Substitutions in a minibinder against a DUF6968 domain-containing protein

The target is a DUF6968 domain-containing protein from Alphaproteobacteria: MIVAQRILMLRLQATEIAVPISLHAPVEGDRCWECSFTIGWPEGERAAIVRGFDGVQALYLAMQRISVELYGSAHHAAGKLRWGKPGDGYGFPMAKAGYQDLVGEDRIAQVPD

The starting binder is: SMTEAEIKKELRKIVKDAKAAGKTDEEIKDAAYSWLEAIAYAGKTTFEAGYQFGDFIRRLVKQ

Computed backbone of the complex, before any changes:
Amino acid sequence: MIVAQRILMLRLQATEIAVPISLHAPVEGDRCWECSFTIGWPEGERAAIVRGFDGVQALYLAMQRISVELYGSAHHAAGKLRWGKPGDGYGFPMAKAGYQDLVGEDRIAQVPD
Amino acid sequence: SMTEAEIKKELRKIVKDAKAAGKTDEEIKDAAYSWLEAIAYAGKTTFEAGYQFGDFIRRLVKQ
């Protein structure tokens, strides 16, 4: 079950396309909680499962994993991926060790000083 | 519990072995995160602490 979605835009040669990011409801697994997400890249859907101690942690860590995936993508590196204004980041939390990668509004919102 | 240096050493090995096995970038990232989750489950770290290695994993995969 999808509990939250964000639509990014990806600039292609002649057009822009939607890249949906979906977060699914955390579920209790064998030994921990699991939260899956998808990123609807044009070259193929990315899906992964993120695990945590409880449903809240699994959900939070899934959002951090999404941030890592977006900032590590070739589309981000090419400057073609946006949520709203280009260069303003994507509004997903980043772990502290990744703060140097944040741009625009993501950096302003998350990095102290 | 494992130190940051010990975790990084194991992540380098995991990524190296996965590349040698011809895994895709997504498969390599998934293997790295699955291992971090396994050691968190074993009590050697926390699930949260594993996500401090996201940039490190990304750079290893890209090499």

Everything said here about structure and binding comes from computation, not from experiment.

The first variant, E26L, replaces a glutamate in binder helix 2 that rests against target Arg46. Its predicted effect, relative to the starting parent sequence, is to reduce binding. The variant cannot be placed reliably on the target, but losing a negative charge beside an arginine is a plausible cost.

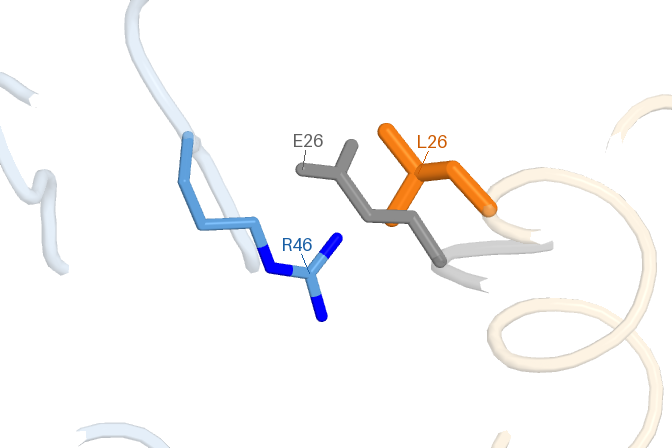
E26L beside target Arg46, with the old side chain gray, the new one orange and target residues blue. Each close-up shows one of several predicted models, with close polar atoms joined by dashes; some don't hold up in repeat predictions, and the text doesn't count them.

R59N changes a helix 3 arginine that only grazes target Gln100 and Asp101. In silico, it should lower affinity sharply. No dependable bound structure emerges, and the arginine's faint contacts do not explain so large a loss.

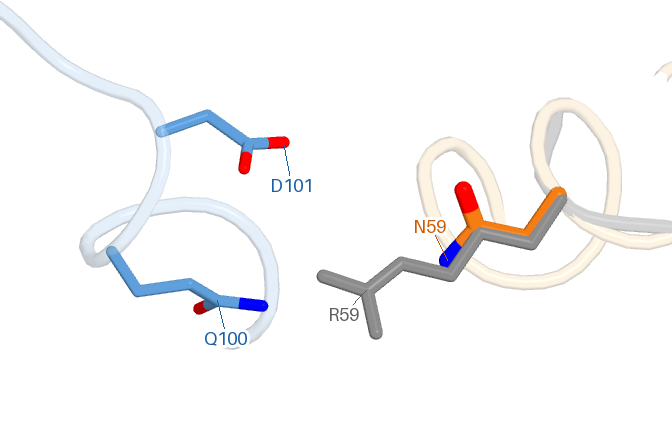
R59N laid onto the parent's pose, with target Gln100 and Asp101.

D55E lengthens a helix 3 aspartate that hydrogen-bonds to target Gln100 and sits near the like charge of target Asp101. It is worth a look because it is predicted to impair binding. Its placement is uncertain, though a longer acid may press its charge closer to Asp101.

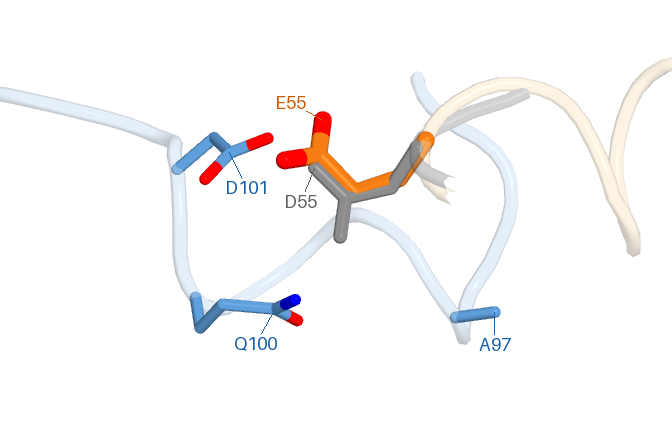
D55E laid onto the parent's pose, with target Ala97, Gln100 and Asp101.

Y41K replaces a helix 2 tyrosine that leans on target Arg31 and hydrogen-bonds to it. The change seems to help in the model, and it enters the parent sequence. Lysine still lies against Arg31 and adds a salt bridge and a backbone hydrogen bond to target Asp30. These gains probably outweigh repulsion from the arginine.

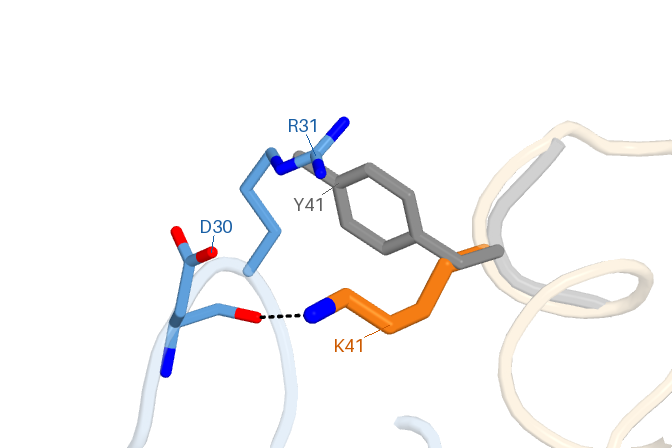
Y41K with target Asp30 and Arg31.

Y33F removes the hydroxyl from a helix 2 ring lying against target Arg65. Predicted binding improves greatly, and the substitution is kept. Phenylalanine retains that contact and, in this structure, also touches target Val68. The site may favor a ring without a polar group, which is costly to shield from water.

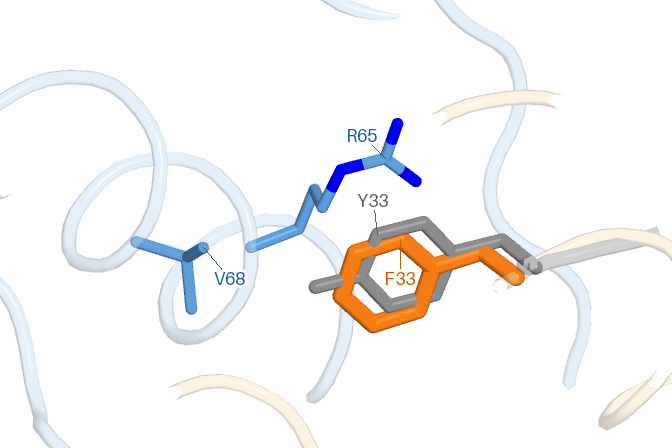
Y33F with target Arg65 and Val68.

E26D shortens the binder glutamate that rests on target Arg46. What this does to computed binding is improve it, so Asp26 is carried forward. Aspartate keeps the contact and forms a salt bridge with Arg46, despite the nearby negative charge of target Glu69. The shorter side chain likely positions its carboxylate better.

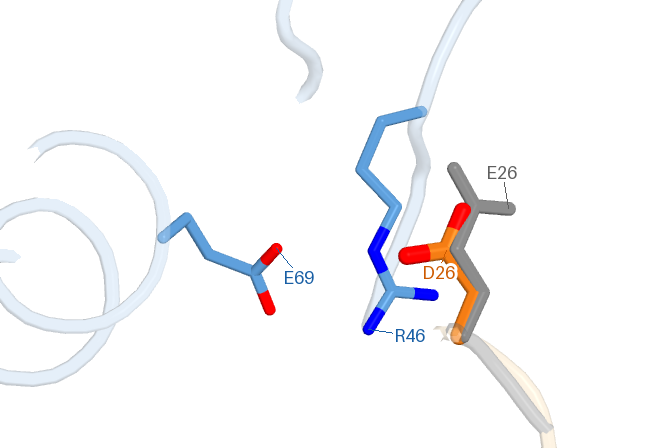
E26D with target Arg46 and Glu69.

F47P/Y51M alters two helix 3 residues. Binder Phe47 contacts target Cys32, Arg51, Gly52 and Phe53, while binder Tyr51 contacts target Val50, Leu61 and Arg65, hydrogen-bonding to the last. In silico, the pair should leave affinity about the same, and the parent sequence stays. Proline meets target Gly52, Phe53 and Gln57, and methionine meets target Leu61, Gln64 and Arg65. Binder Glu48 and Gln52 also gain contacts, so gains may offset losses.

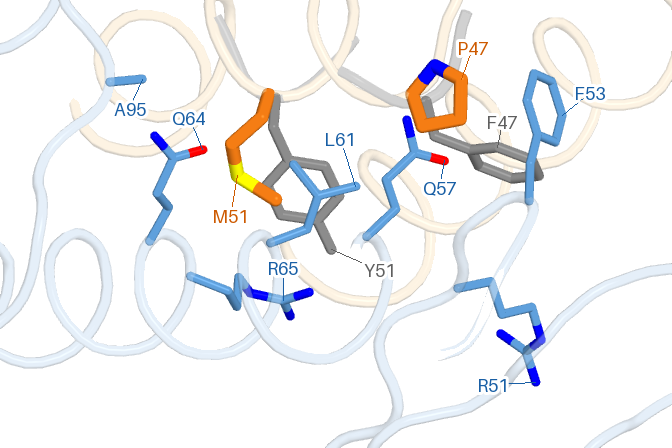
F47P/Y51M with target Arg51, Phe53, Gln57, Leu61, Gln64 and Arg65.

F47L exchanges that same phenylalanine, spread across target Cys32 and Arg51 through Phe53, for leucine. It merits attention because predicted binding falls steeply. Leucine reaches only target Gly52 and Gln57, and binder Tyr51 loses its hydrogen bond. Lost ring packing may contribute, but the proline-containing pair fares better without a ring, so this is an incomplete explanation.

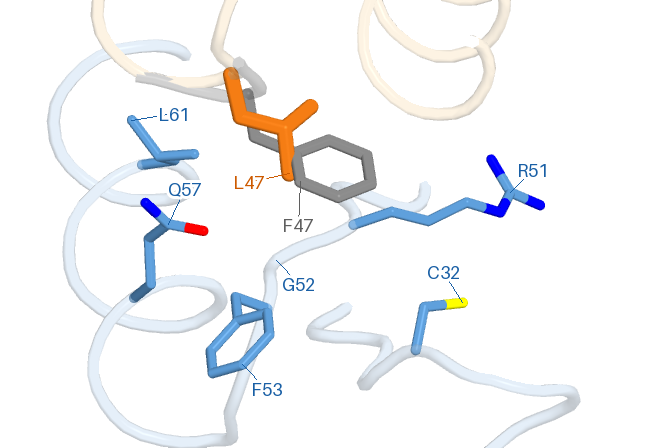
F47L with target Cys32, Arg51, Gly52, Phe53 and Gln57.

D55M replaces the binder aspartate that now touches target Gly98 and remains near target Asp101. The change appears to help modelled binding and joins the parent sequence. Methionine nestles against target Val68, Tyr71, Met94 and Asp101, while binder Arg58 trades its salt bridge with Asp101 for a hydrogen bond to the backbone of target Gly72. Relief of charge repulsion is a likely benefit, apart from any added packing.

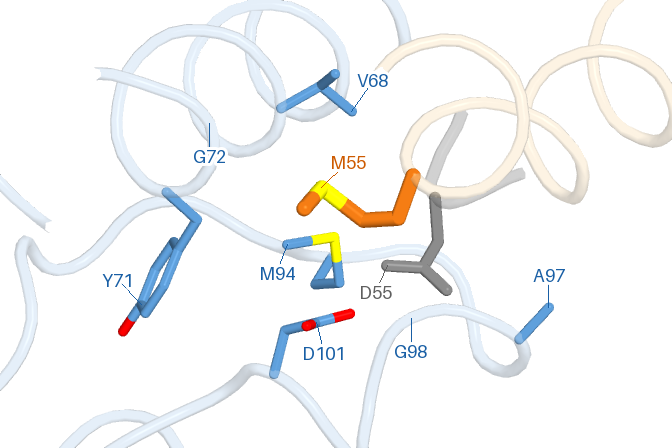
D55M with target Val68, Tyr71, Met94, Gly98 and Asp101.

F33A cuts the binder ring on target Arg65 down to a methyl group. Predicted binding worsens greatly. Alanine scarcely reaches Arg65, and binder Lys41 loses its salt bridge and its packing against target Arg31. The ring's bulk probably helps seat helix 2.

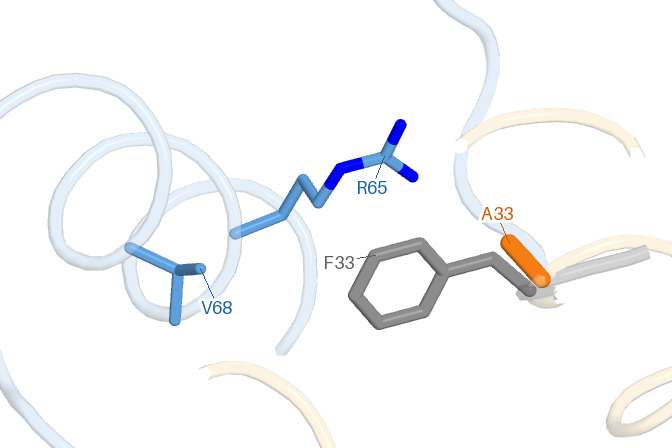
F33A with target Arg65 and Val68.

R59E reverses the charge of a binder arginine that now forms a salt bridge with target Asp101. What it does to predicted binding is essentially nothing, and arginine stays. Glutamate makes no lasting target contact, suggesting that the bridge is dispensable. The R59N result, obtained in an earlier parent sequence, remains unexplained.

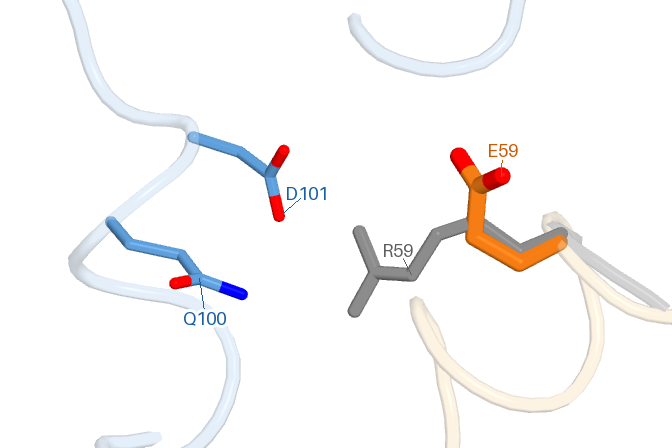
R59E with target Gln100 and Asp101.

Y51D puts an acid in place of the binder tyrosine lying on target Val50, Leu61 and Arg65. In silico, it should lower affinity. Aspartate touches Leu61, hydrogen-bonds to target Gln64 and pairs with Arg65, as binder Glu37 now does too. However, binder Asp30 loses its bridge to Arg65, and binder Lys41 loses its bridge to target Asp30. The new polar contacts apparently cannot repay these losses and the reduced hydrophobic cover.

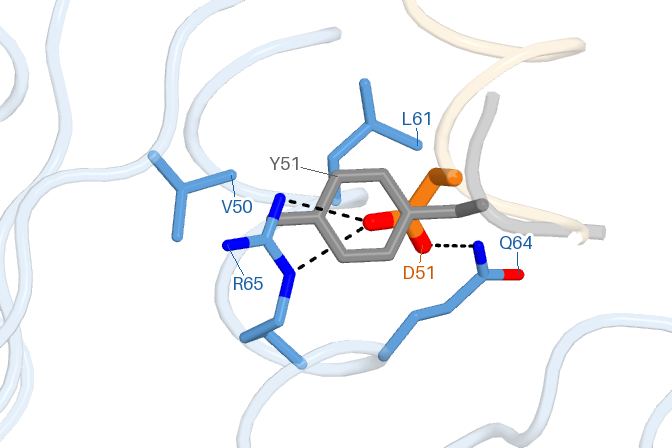
Y51D with target Val50, Leu61, Gln64 and Arg65.

Q52D changes a helix 3 glutamine that hydrogen-bonds to the backbone of target Lys96 and Ala97. It is instructive because it impairs computed binding. Aspartate still touches Ala97 but makes neither bond, probably because it is shorter and lacks the amide's hydrogen-bond donor.

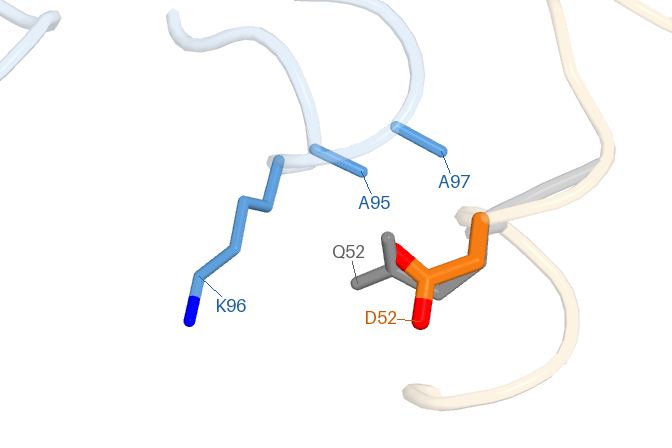
Q52D with target Ala95, Lys96 and Ala97.

Y51M/R58A replaces both the binder tyrosine on target Val50, Leu61 and Arg65 and the helix 3 arginine bonded to target Gly72. The combination seems to help predicted binding, and both substitutions are kept. Methionine lies along target Leu61, Gln64 and Arg65, while alanine only brushes target Val68 and Gly72. A flexible nonpolar chain may suit position 51, but neither substitution is tested alone, so neither can take the credit.

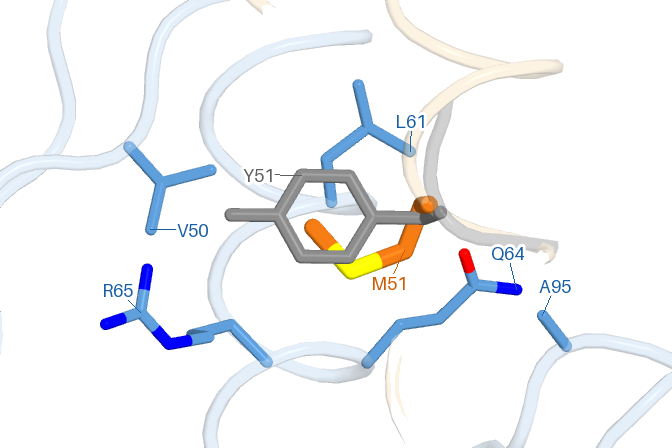
Y51M with target Val50, Leu61, Gln64 and Arg65.

E37N neutralizes a helix 2 glutamate that holds target Arg51 through packing, a salt bridge and a backbone hydrogen bond. Modelled binding holds, and the parent sequence is unchanged. Asparagine keeps only the packing, and binder Lys41 loses its salt bridge. These polar links may contribute little net energy here.

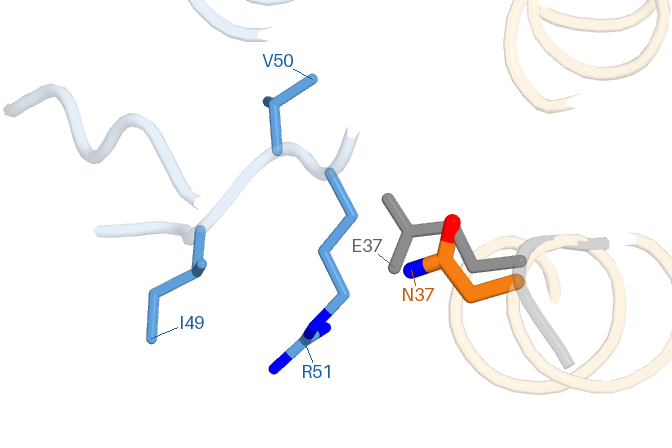
E37N with target Ile49, Val50 and Arg51.

K62R swaps a lysine near the end of helix 3 that rests on target Gly72. Its expected effect on binding is essentially nil, so lysine stays. Arginine only skims target Tyr71 and Gly72, consistent with a tolerant position at the edge of the interface.

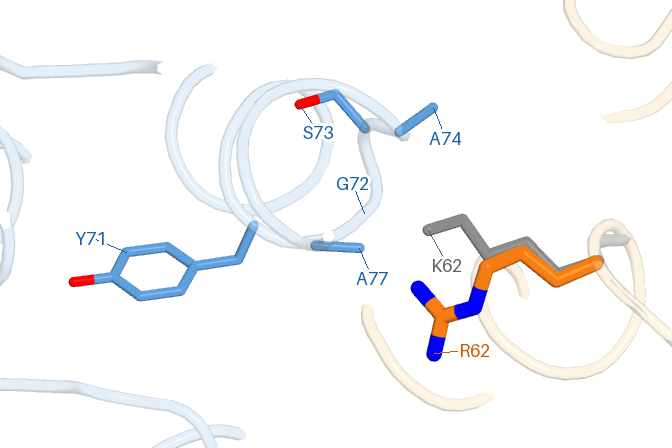
K62R with target Tyr71, Gly72 and Ser73.

M55S shrinks the binder methionine that contacts target Val68, Tyr71, Met94 and Asp101. In silico, it should not appreciably alter affinity, and methionine is retained. Serine gives up the packing but hydrogen-bonds to Asp101. With two such different neutral residues faring alike, avoiding negative charge seems the main need at this position.

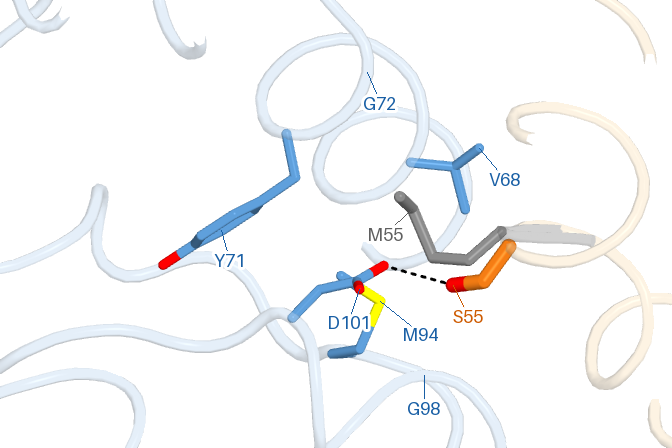
M55S with target Val68, Tyr71, Met94 and Asp101.

E37D/E48G shortens the binder acid paired with target Arg51 and removes a helix 3 side chain that hardly reaches target Gln57 and Leu61. The pair is informative because it barely moves predicted binding, and it is not adopted. Aspartate keeps the packing and salt bridge without the backbone hydrogen bond, glycine remains marginal, and binder Lys41 again loses its bridge. Neither glutamate appears essential.

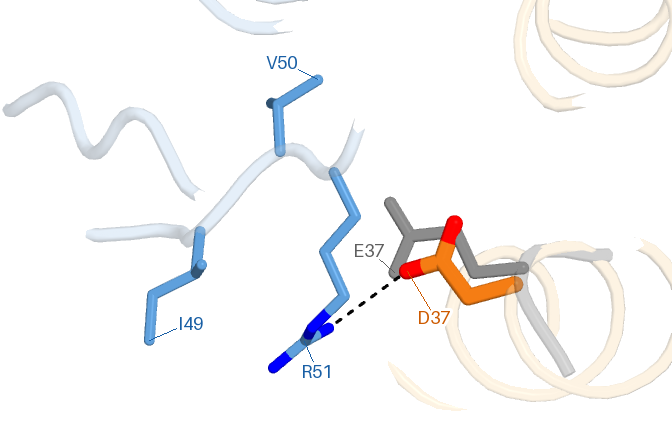
E37D with target Ile49, Val50 and Arg51.

The best design carries E26D/Y33F/Y41K/Y51M/D55M/R58A. It has a confidently modelled interface and is predicted to bind far better than the start.

Its sequence is: SMTEAEIKKELRKIVKDAKAAGKTDDEIKDAAFSWLEAIAKAGKTTFEAGMQFGMFIARLVKQ

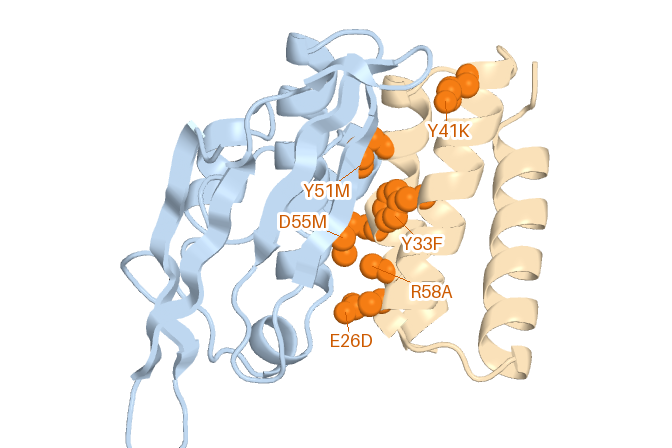
The final complex, with the target pale blue, the binder pale orange and side chains that differ from the start as orange spheres.

On binder helix 2, the predictions favor phenylalanine at 33 against target Arg65, a short acid at 26 for target Arg46, and lysine at 41 near target Asp30. On helix 3, they favor phenylalanine over leucine at 47, glutamine at 52 for the backbone of target Lys96 and Ala97, and a neutral residue at 55 beside target Asp101. Methionine at 51 is favored together with alanine at 58, while binder positions 37, 48 and 62 tolerate the changes tried. The predictions argue against leucine at 26, alanine at 33, acids at 51, 52 or 55, and, for unclear reasons, asparagine at 59.